Student: What is the target?

Tutor: It is a bacterial protein containing a resolvase/invertase-type recombinase catalytic domain. The site is a helical surface of hydrophobic and acidic residues, bordered by loops. Structures and effects on binding are all computed here, and none is measured.

Student: The target sequence is: MKKIGYIKASLKEEVEEQSESLIAAGCSKIYVEPVNNFNFQNKVKLAQVIEILKSKDTLAVTRLSILSSSVQTLLELMFTLEEKEIILEATKQQYISSNSYNLDELLFFLSEFIEDIRVEKQAAGIQKAKDECRRLGRPPKLSHKEVLKAIELKQNNTSQQVANRFGVGRSTLYRHIAKYKEAS

The starting binder, our first template, is: SLEFDFQELLEMLARAKSPKMEATVLMAMLLTLQMMKEARRRGEPVSIKDIKISERQFLEAKRRYEEKQAQ

Co-folded model of the target and the binder:
Amino acid sequence: MKKIGYIKASLKEEVEEQSESLIAAGCSKIYVEPVNNFNFQNKVKLAQVIEILKSKDTLAVTRLSILSSSVQTLLELMFTLEEKEIILEATKQQYISSNSYNLDELLFFLSEFIEDIRVEKQAAGIQKAKDECRRLGRPPKLSHKEVLKAIELKQNNTSQQVANRFGVGRSTLYRHIAKYKEAS
Amino acid sequence: SLEFDFQELLEMLARAKSPKMEATVLMAMLLTLQMMKEARRRGEPVSIKDIKISERQFLEAKRRYEEKQAQ
């Protein structure tokens, strides 16, 4: 039985930090997903790693968000690994798929995944906005956490009061809230 | 009487129009995964297509989500 590590560069975790965690978890070999071409075929290395893993082997990552950027894709991958009897471990979440978990525990791991994805997307959006700001000036915008808070605050406050609290115009506030409701 | 398989849950997730329904479907999909793992521990040959969630199990997932939101 082998434990094989998988690394993908992220804005949250450096490759070296991931490697240290995976070595400490007992990975015998670690594969790194290349980031150099930015094409549609992301995670070609992950697919290759899954092909070489055998029944009762372990695929280890630091966090589940390394494997996927959507809950749907994550769950599809988790079913694929279970069908192949491959154990999935997320070392920094203390998740091991061979353990028995109740539904509340599984929801906790999923909530960590959702939050990790939100943070990664926010960081990517902030970097793009900074690059545009250097050329054209910086527009204000709201994070997903700020949009959720804004929706909550509107229950008892005017839209202008909520917009003022977040340092945005009312039109920006309405646009973000509308986008969130449309996506729901 | 109704049962939901993995593919039906996946389609329901794609069509979910609210965070509440999305979370309910996700919880039901997690139950499907847990059932598959339990069947494998019993030595049963199991495919994703063989696992079904009953309407009762789906409503239980919804109830648990609603309880978490009330916290």

What does L13F + P19R do? Binder Leu13 rests against target Gln72, while Pro19 has no consistent contact.

Tutor: The modelled interaction hardly changes, so the template stays. Phe13 meets target Val71 instead, and Arg19 lands near the like charge of target Arg118, which may offset any gain.

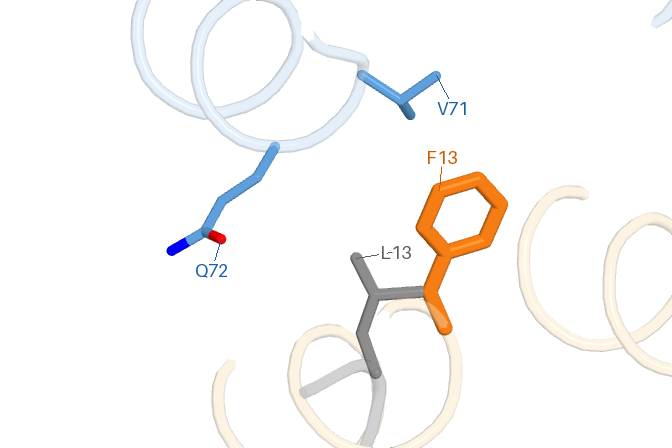
L13F beside target Val71 and Gln72, with the old side chain gray, the new one orange and target residues blue. Only one of the repeated predictions is pictured each time, with dashes for its possible hydrogen bonds; only those that persist from model to model count as bonds in the text.

Student: What about L33I + R40V? Binder Leu33 lies against target Met78, Phe79 and Glu82. Arg40 hydrogen-bonds to target Glu83's backbone and forms a salt bridge with Glu85.

Tutor: The modelled interaction gets weaker, and the pose is uncertain. Valine cannot make arginine's polar contacts, and isoleucine, branching nearer the backbone, may fit differently from leucine.

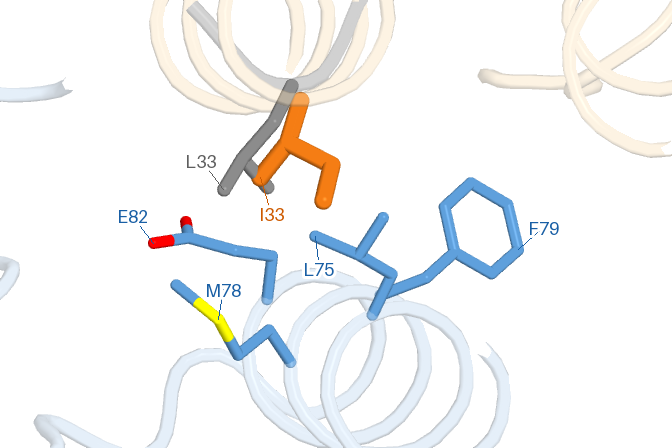
L33I with target Leu75, Met78, Phe79 and Glu82.

Student: And L30S + K37R? Binder Leu30 touches target Leu106, while Lys37 meets Glu82 and hydrogen-bonds to Ser97's backbone.

Tutor: This weakens the modelled interaction, with no reliable placement. Small, polar serine probably covers the hydrophobic surface poorly, though Arg37 could share the blame.

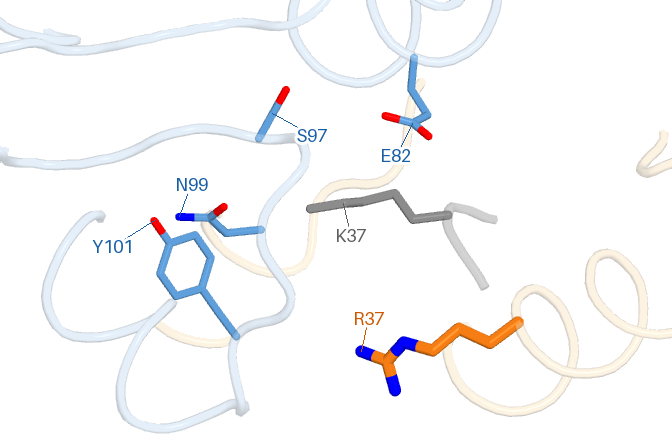
K37R laid onto the template's pose, with target Glu82, Ser97, Asn99 and Tyr101.

Student: L10T + L30M changes the same leucine, plus binder Leu10, which touches target Gln72 and Glu76.

Tutor: The modelled interaction is about level, and the template stands. The pose is doubtful, but methionine may preserve enough of leucine's hydrophobic bulk.

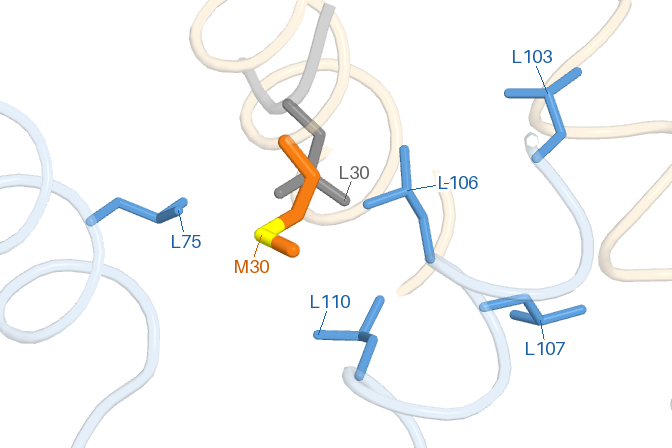
L30M among target Leu75, Leu103, Leu106, Leu107 and Leu110.

Student: How about Q34R + R40Q? Binder Gln34 hydrogen-bonds to target Tyr101's backbone, and Arg40 engages Glu83 and Glu85.

Tutor: A weaker modelled interaction results, without a dependable pose. Losing the positive charge beside those glutamates is a plausible cause, as is disturbing the backbone bond.

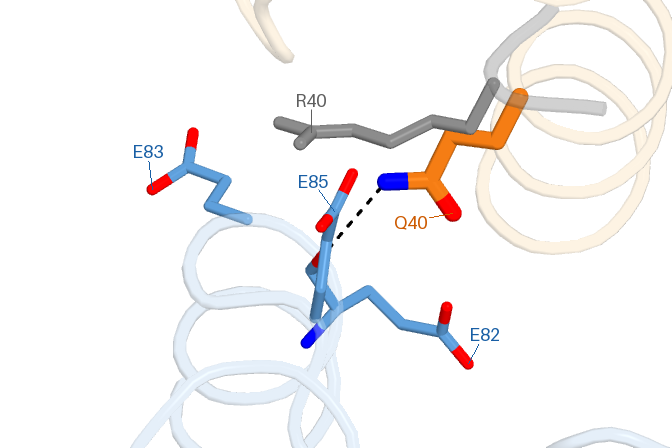
R40Q near target Glu82, Glu83 and Glu85.

Student: In L26F + L33R, binder Leu26 starts against target Val71 and Leu110, and Leu33 against Met78, Phe79 and Glu82.

Tutor: The modelled interaction weakens, and the binder's position is unclear. Arginine may bring charge into a largely hydrophobic spot, or phenylalanine may crowd position 26.

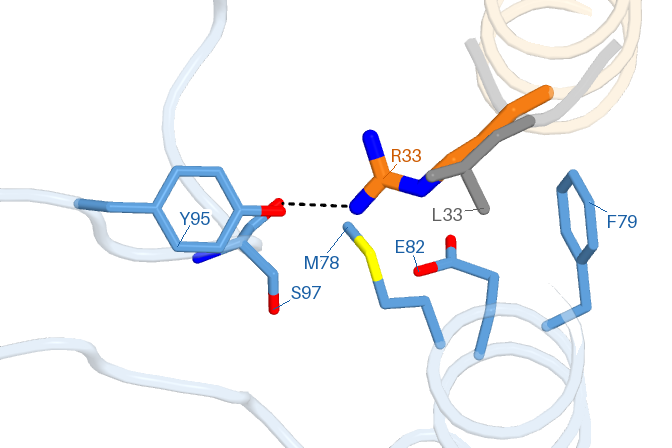
L33R with target Met78, Phe79, Glu82, Tyr95 and Ser97.

Student: What of F6L + K68R? Binder Phe6 contacts target Glu76 and Phe79, while Lys68 only grazes Asp104.

Tutor: The modelled interaction gets stronger, and this variant becomes the template. Leu6 keeps the Phe79 contact, and Arg68 lies against target Leu107. Binder Arg64 gains a salt bridge with Asp104, although Arg40 leaves Glu83. Better anchoring of the binder's third helix may explain the gain.

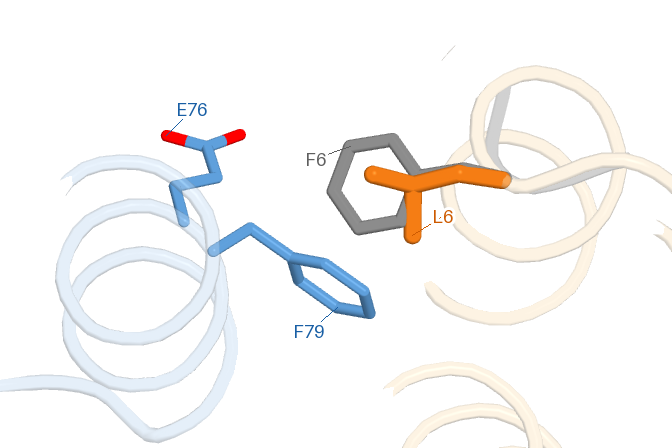
F6L beside target Glu76 and Phe79.

Student: And R41H + S47L? Binder Arg41 hydrogen-bonds to target Ser100, and Ser47 just brushes Glu83.

Tutor: Here the modelled interaction is weaker. His41 only skims target Ser98 and Ser100, and Leu47 adds no real contact. Histidine is probably too short to keep the bond.

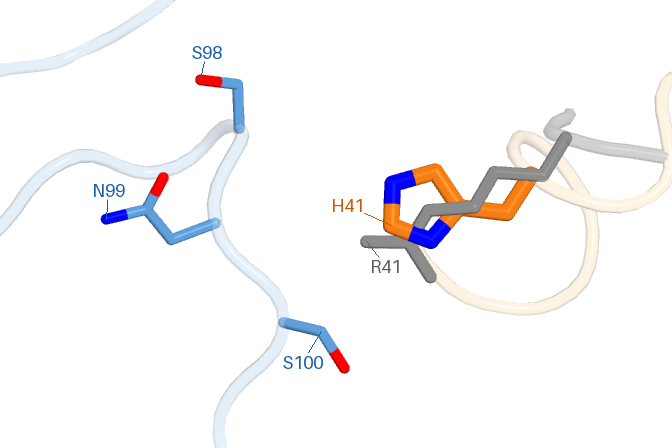
R41H by target Ser98, Asn99 and Ser100.

Student: What happens with L33K + R68F? Binder Leu33 sits on target Met78, Phe79 and Glu82, and Arg68 on Leu107.

Tutor: The modelled interaction becomes far weaker, with no trustworthy pose. Burying lysine's charge would be costly, though the loss of Arg68 may also matter.

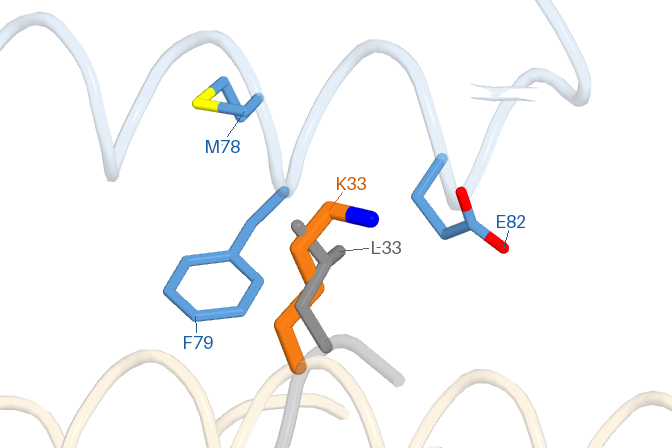
L33K against target Met78, Phe79 and Glu82.

Student: L31R + L33V pairs that position with binder Leu31, which contacts target Leu103.

Tutor: Again the modelled interaction is much weaker and the placement unresolved. Valine may leave a gap, while arginine puts charge where a leucine met a leucine.

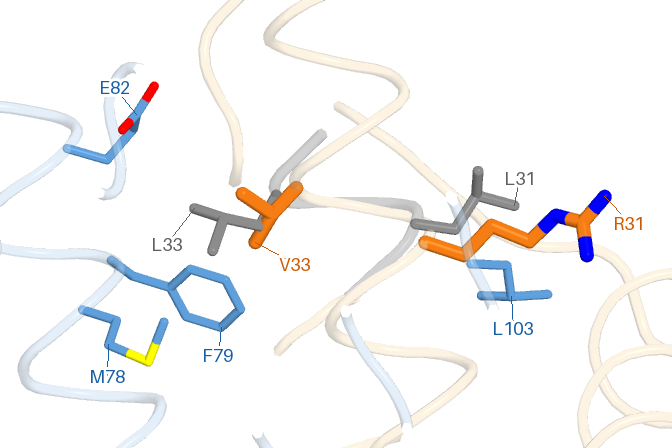
L33V and L31R with target Met78, Phe79, Glu82 and Leu103.

Student: How does T32I + Q34E fare? Binder Thr32 touches target Phe79, and in this template Gln34 has only glancing contact with Tyr101 and Leu106.

Tutor: It strengthens the modelled interaction, and both edits enter the template. Ile32 stays on Phe79, and Glu34 settles against Leu106. Binder Arg41 gains a bond to target Ser98's backbone, while Leu10 loses its contacts. Isoleucine plausibly suits the aromatic ring better than polar threonine, but neither edit appears alone.

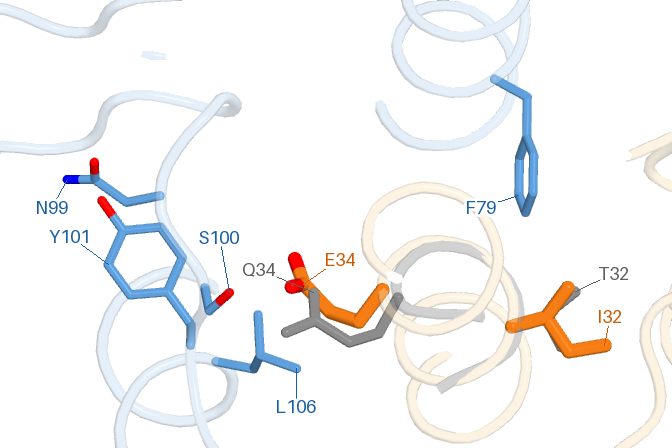
Q34E and T32I with target Phe79, Asn99, Ser100, Tyr101 and Leu106.

Student: And E38T + I48V? Binder Glu38 grazes target Ser100, and Ile48, in a loop, rests on Phe79.

Tutor: The modelled interaction is essentially unchanged, so neither is kept. Thr38 has no lasting contact, while Val48 retains Phe79 and makes a backbone hydrogen bond to target Glu83. These positions seem to tolerate some trimming.

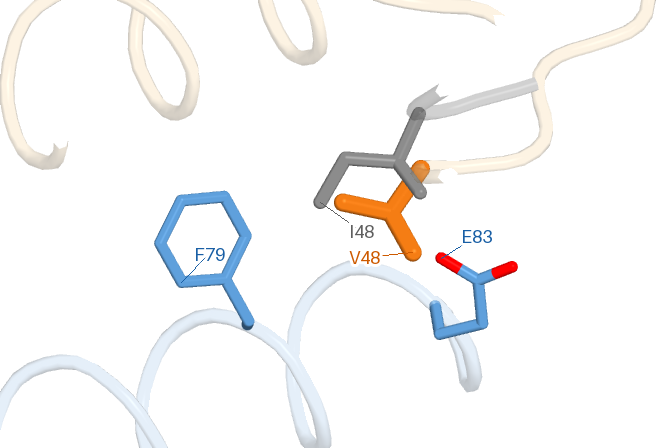
I48V near target Phe79 and Glu83.

Student: What about L30F + L33M? Binder Leu30 now touches target Leu75, and Leu33 still meets Met78, Phe79 and Glu82.

Tutor: The modelled interaction comes out weaker. Phe30 spans target Leu75, Met78, Leu106 and Leu110, and Met33 keeps leucine's partners. Binder Leu26 loses Gln72 and Lys37 loses Ser97, but the contacts do not clearly explain the decline.

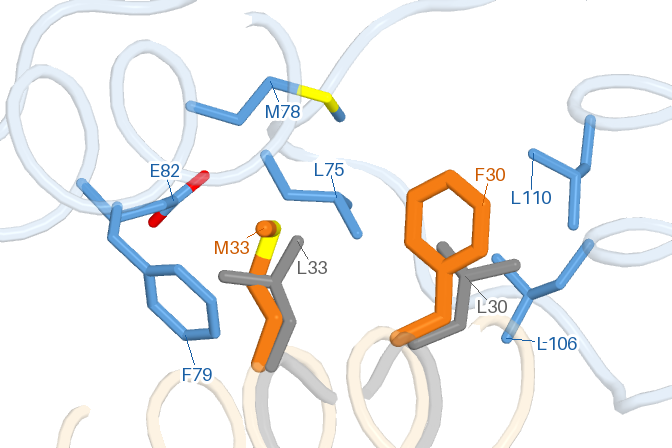
L33M and L30F, with the old binder laid onto the new pose, among target Leu75, Met78, Phe79, Glu82, Leu106 and Leu110.

Student: And L26A + L30F? Binder Leu26 lies against target Val71, Gln72 and Leu75, and Leu30 against Leu75.

Tutor: The modelled interaction gets far stronger, making this the template. Phe30 again spans Leu75, Met78, Leu106 and Leu110, and Ala26 touches Leu110. Binder Glu22 reaches target Val71, and Glu34 bonds to Tyr101's backbone. Alanine, one helical turn away, may make room for the ring. Alternatively, Met33 may have masked the ring's benefit in the previous variant.

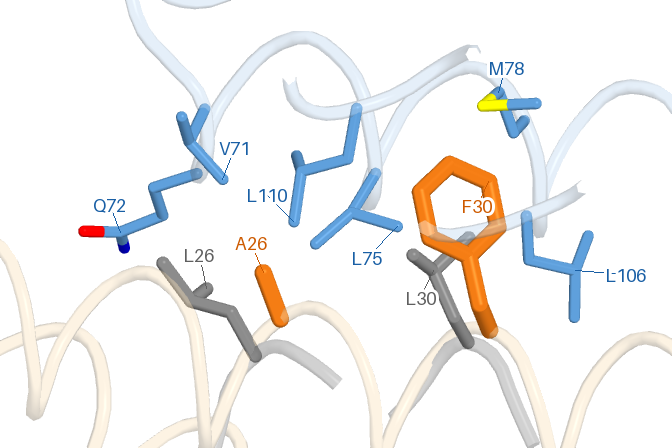
L30F and L26A with target Val71, Gln72, Leu75, Met78, Leu106 and Leu110.

Student: What does L10W + E34Q do? Binder Leu10 is back on target Glu76, while Glu34 contacts Leu106 and Tyr101's backbone.

Tutor: A stronger modelled interaction follows, and both edits are kept. Trp10 covers target Leu75, Glu76 and Phe79. Gln34 retains glutamate's contacts and adds Ser100. Binder Lys37 forms a salt bridge with target Glu82, though it and Arg41 lose hydrogen bonds to the loop. The broad tryptophan ring probably buries more hydrophobic surface, but restoring glutamine may help too.

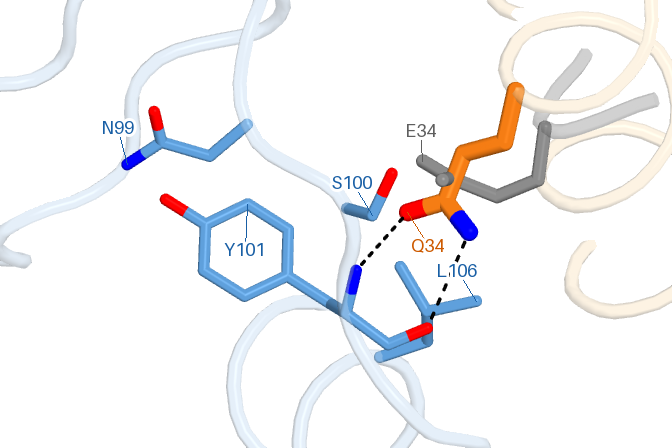
E34Q beside target Asn99, Ser100, Tyr101 and Leu106.

Student: Which design is best overall?

Tutor: That last variant, which differs from the start by F6L + L10W + L26A + L30F + T32I + K68R. Its modelled interaction is far stronger than the starting binder's, and its interface is confidently predicted.

Its sequence is: SLEFDLQELWEMLARAKSPKMEATVAMAMFLILQMMKEARRRGEPVSIKDIKISERQFLEAKRRYEERQAQ

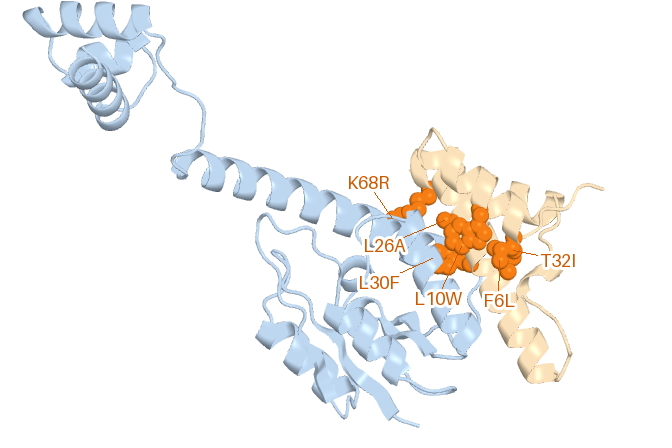
The whole final complex, with the target pale blue, the binder pale orange and side chains that differ from the start as orange spheres.

Student: So what does this target want from a binder?

Tutor: The predictions favor hydrophobic coverage, mostly from the binder's second helix. Phe30, paired with a small Ala26, fills the patch around target Leu75, Met78, Leu106 and Leu110. Binder Leu6, Trp10, Ile32, Leu33 and Ile48 surround target Phe79, while Met27 and Leu31 cover Leu103.

Around the rim, they favor long polar side chains: binder Lys37 and Arg40 by target Glu82, Gln34 and Arg41 along the loop backbone, Arg64 by Asp104, and Arg68 by Leu107 and Ser111.

They weigh against charge at binder positions 31 and 33, serine at 30, and shortening Arg40 or Arg41. Every variant replacing Leu33 has a weaker modelled interaction, even with another hydrophobic residue, so leucine looks safest there. Since the edits all come in pairs, each single-position preference remains an inference.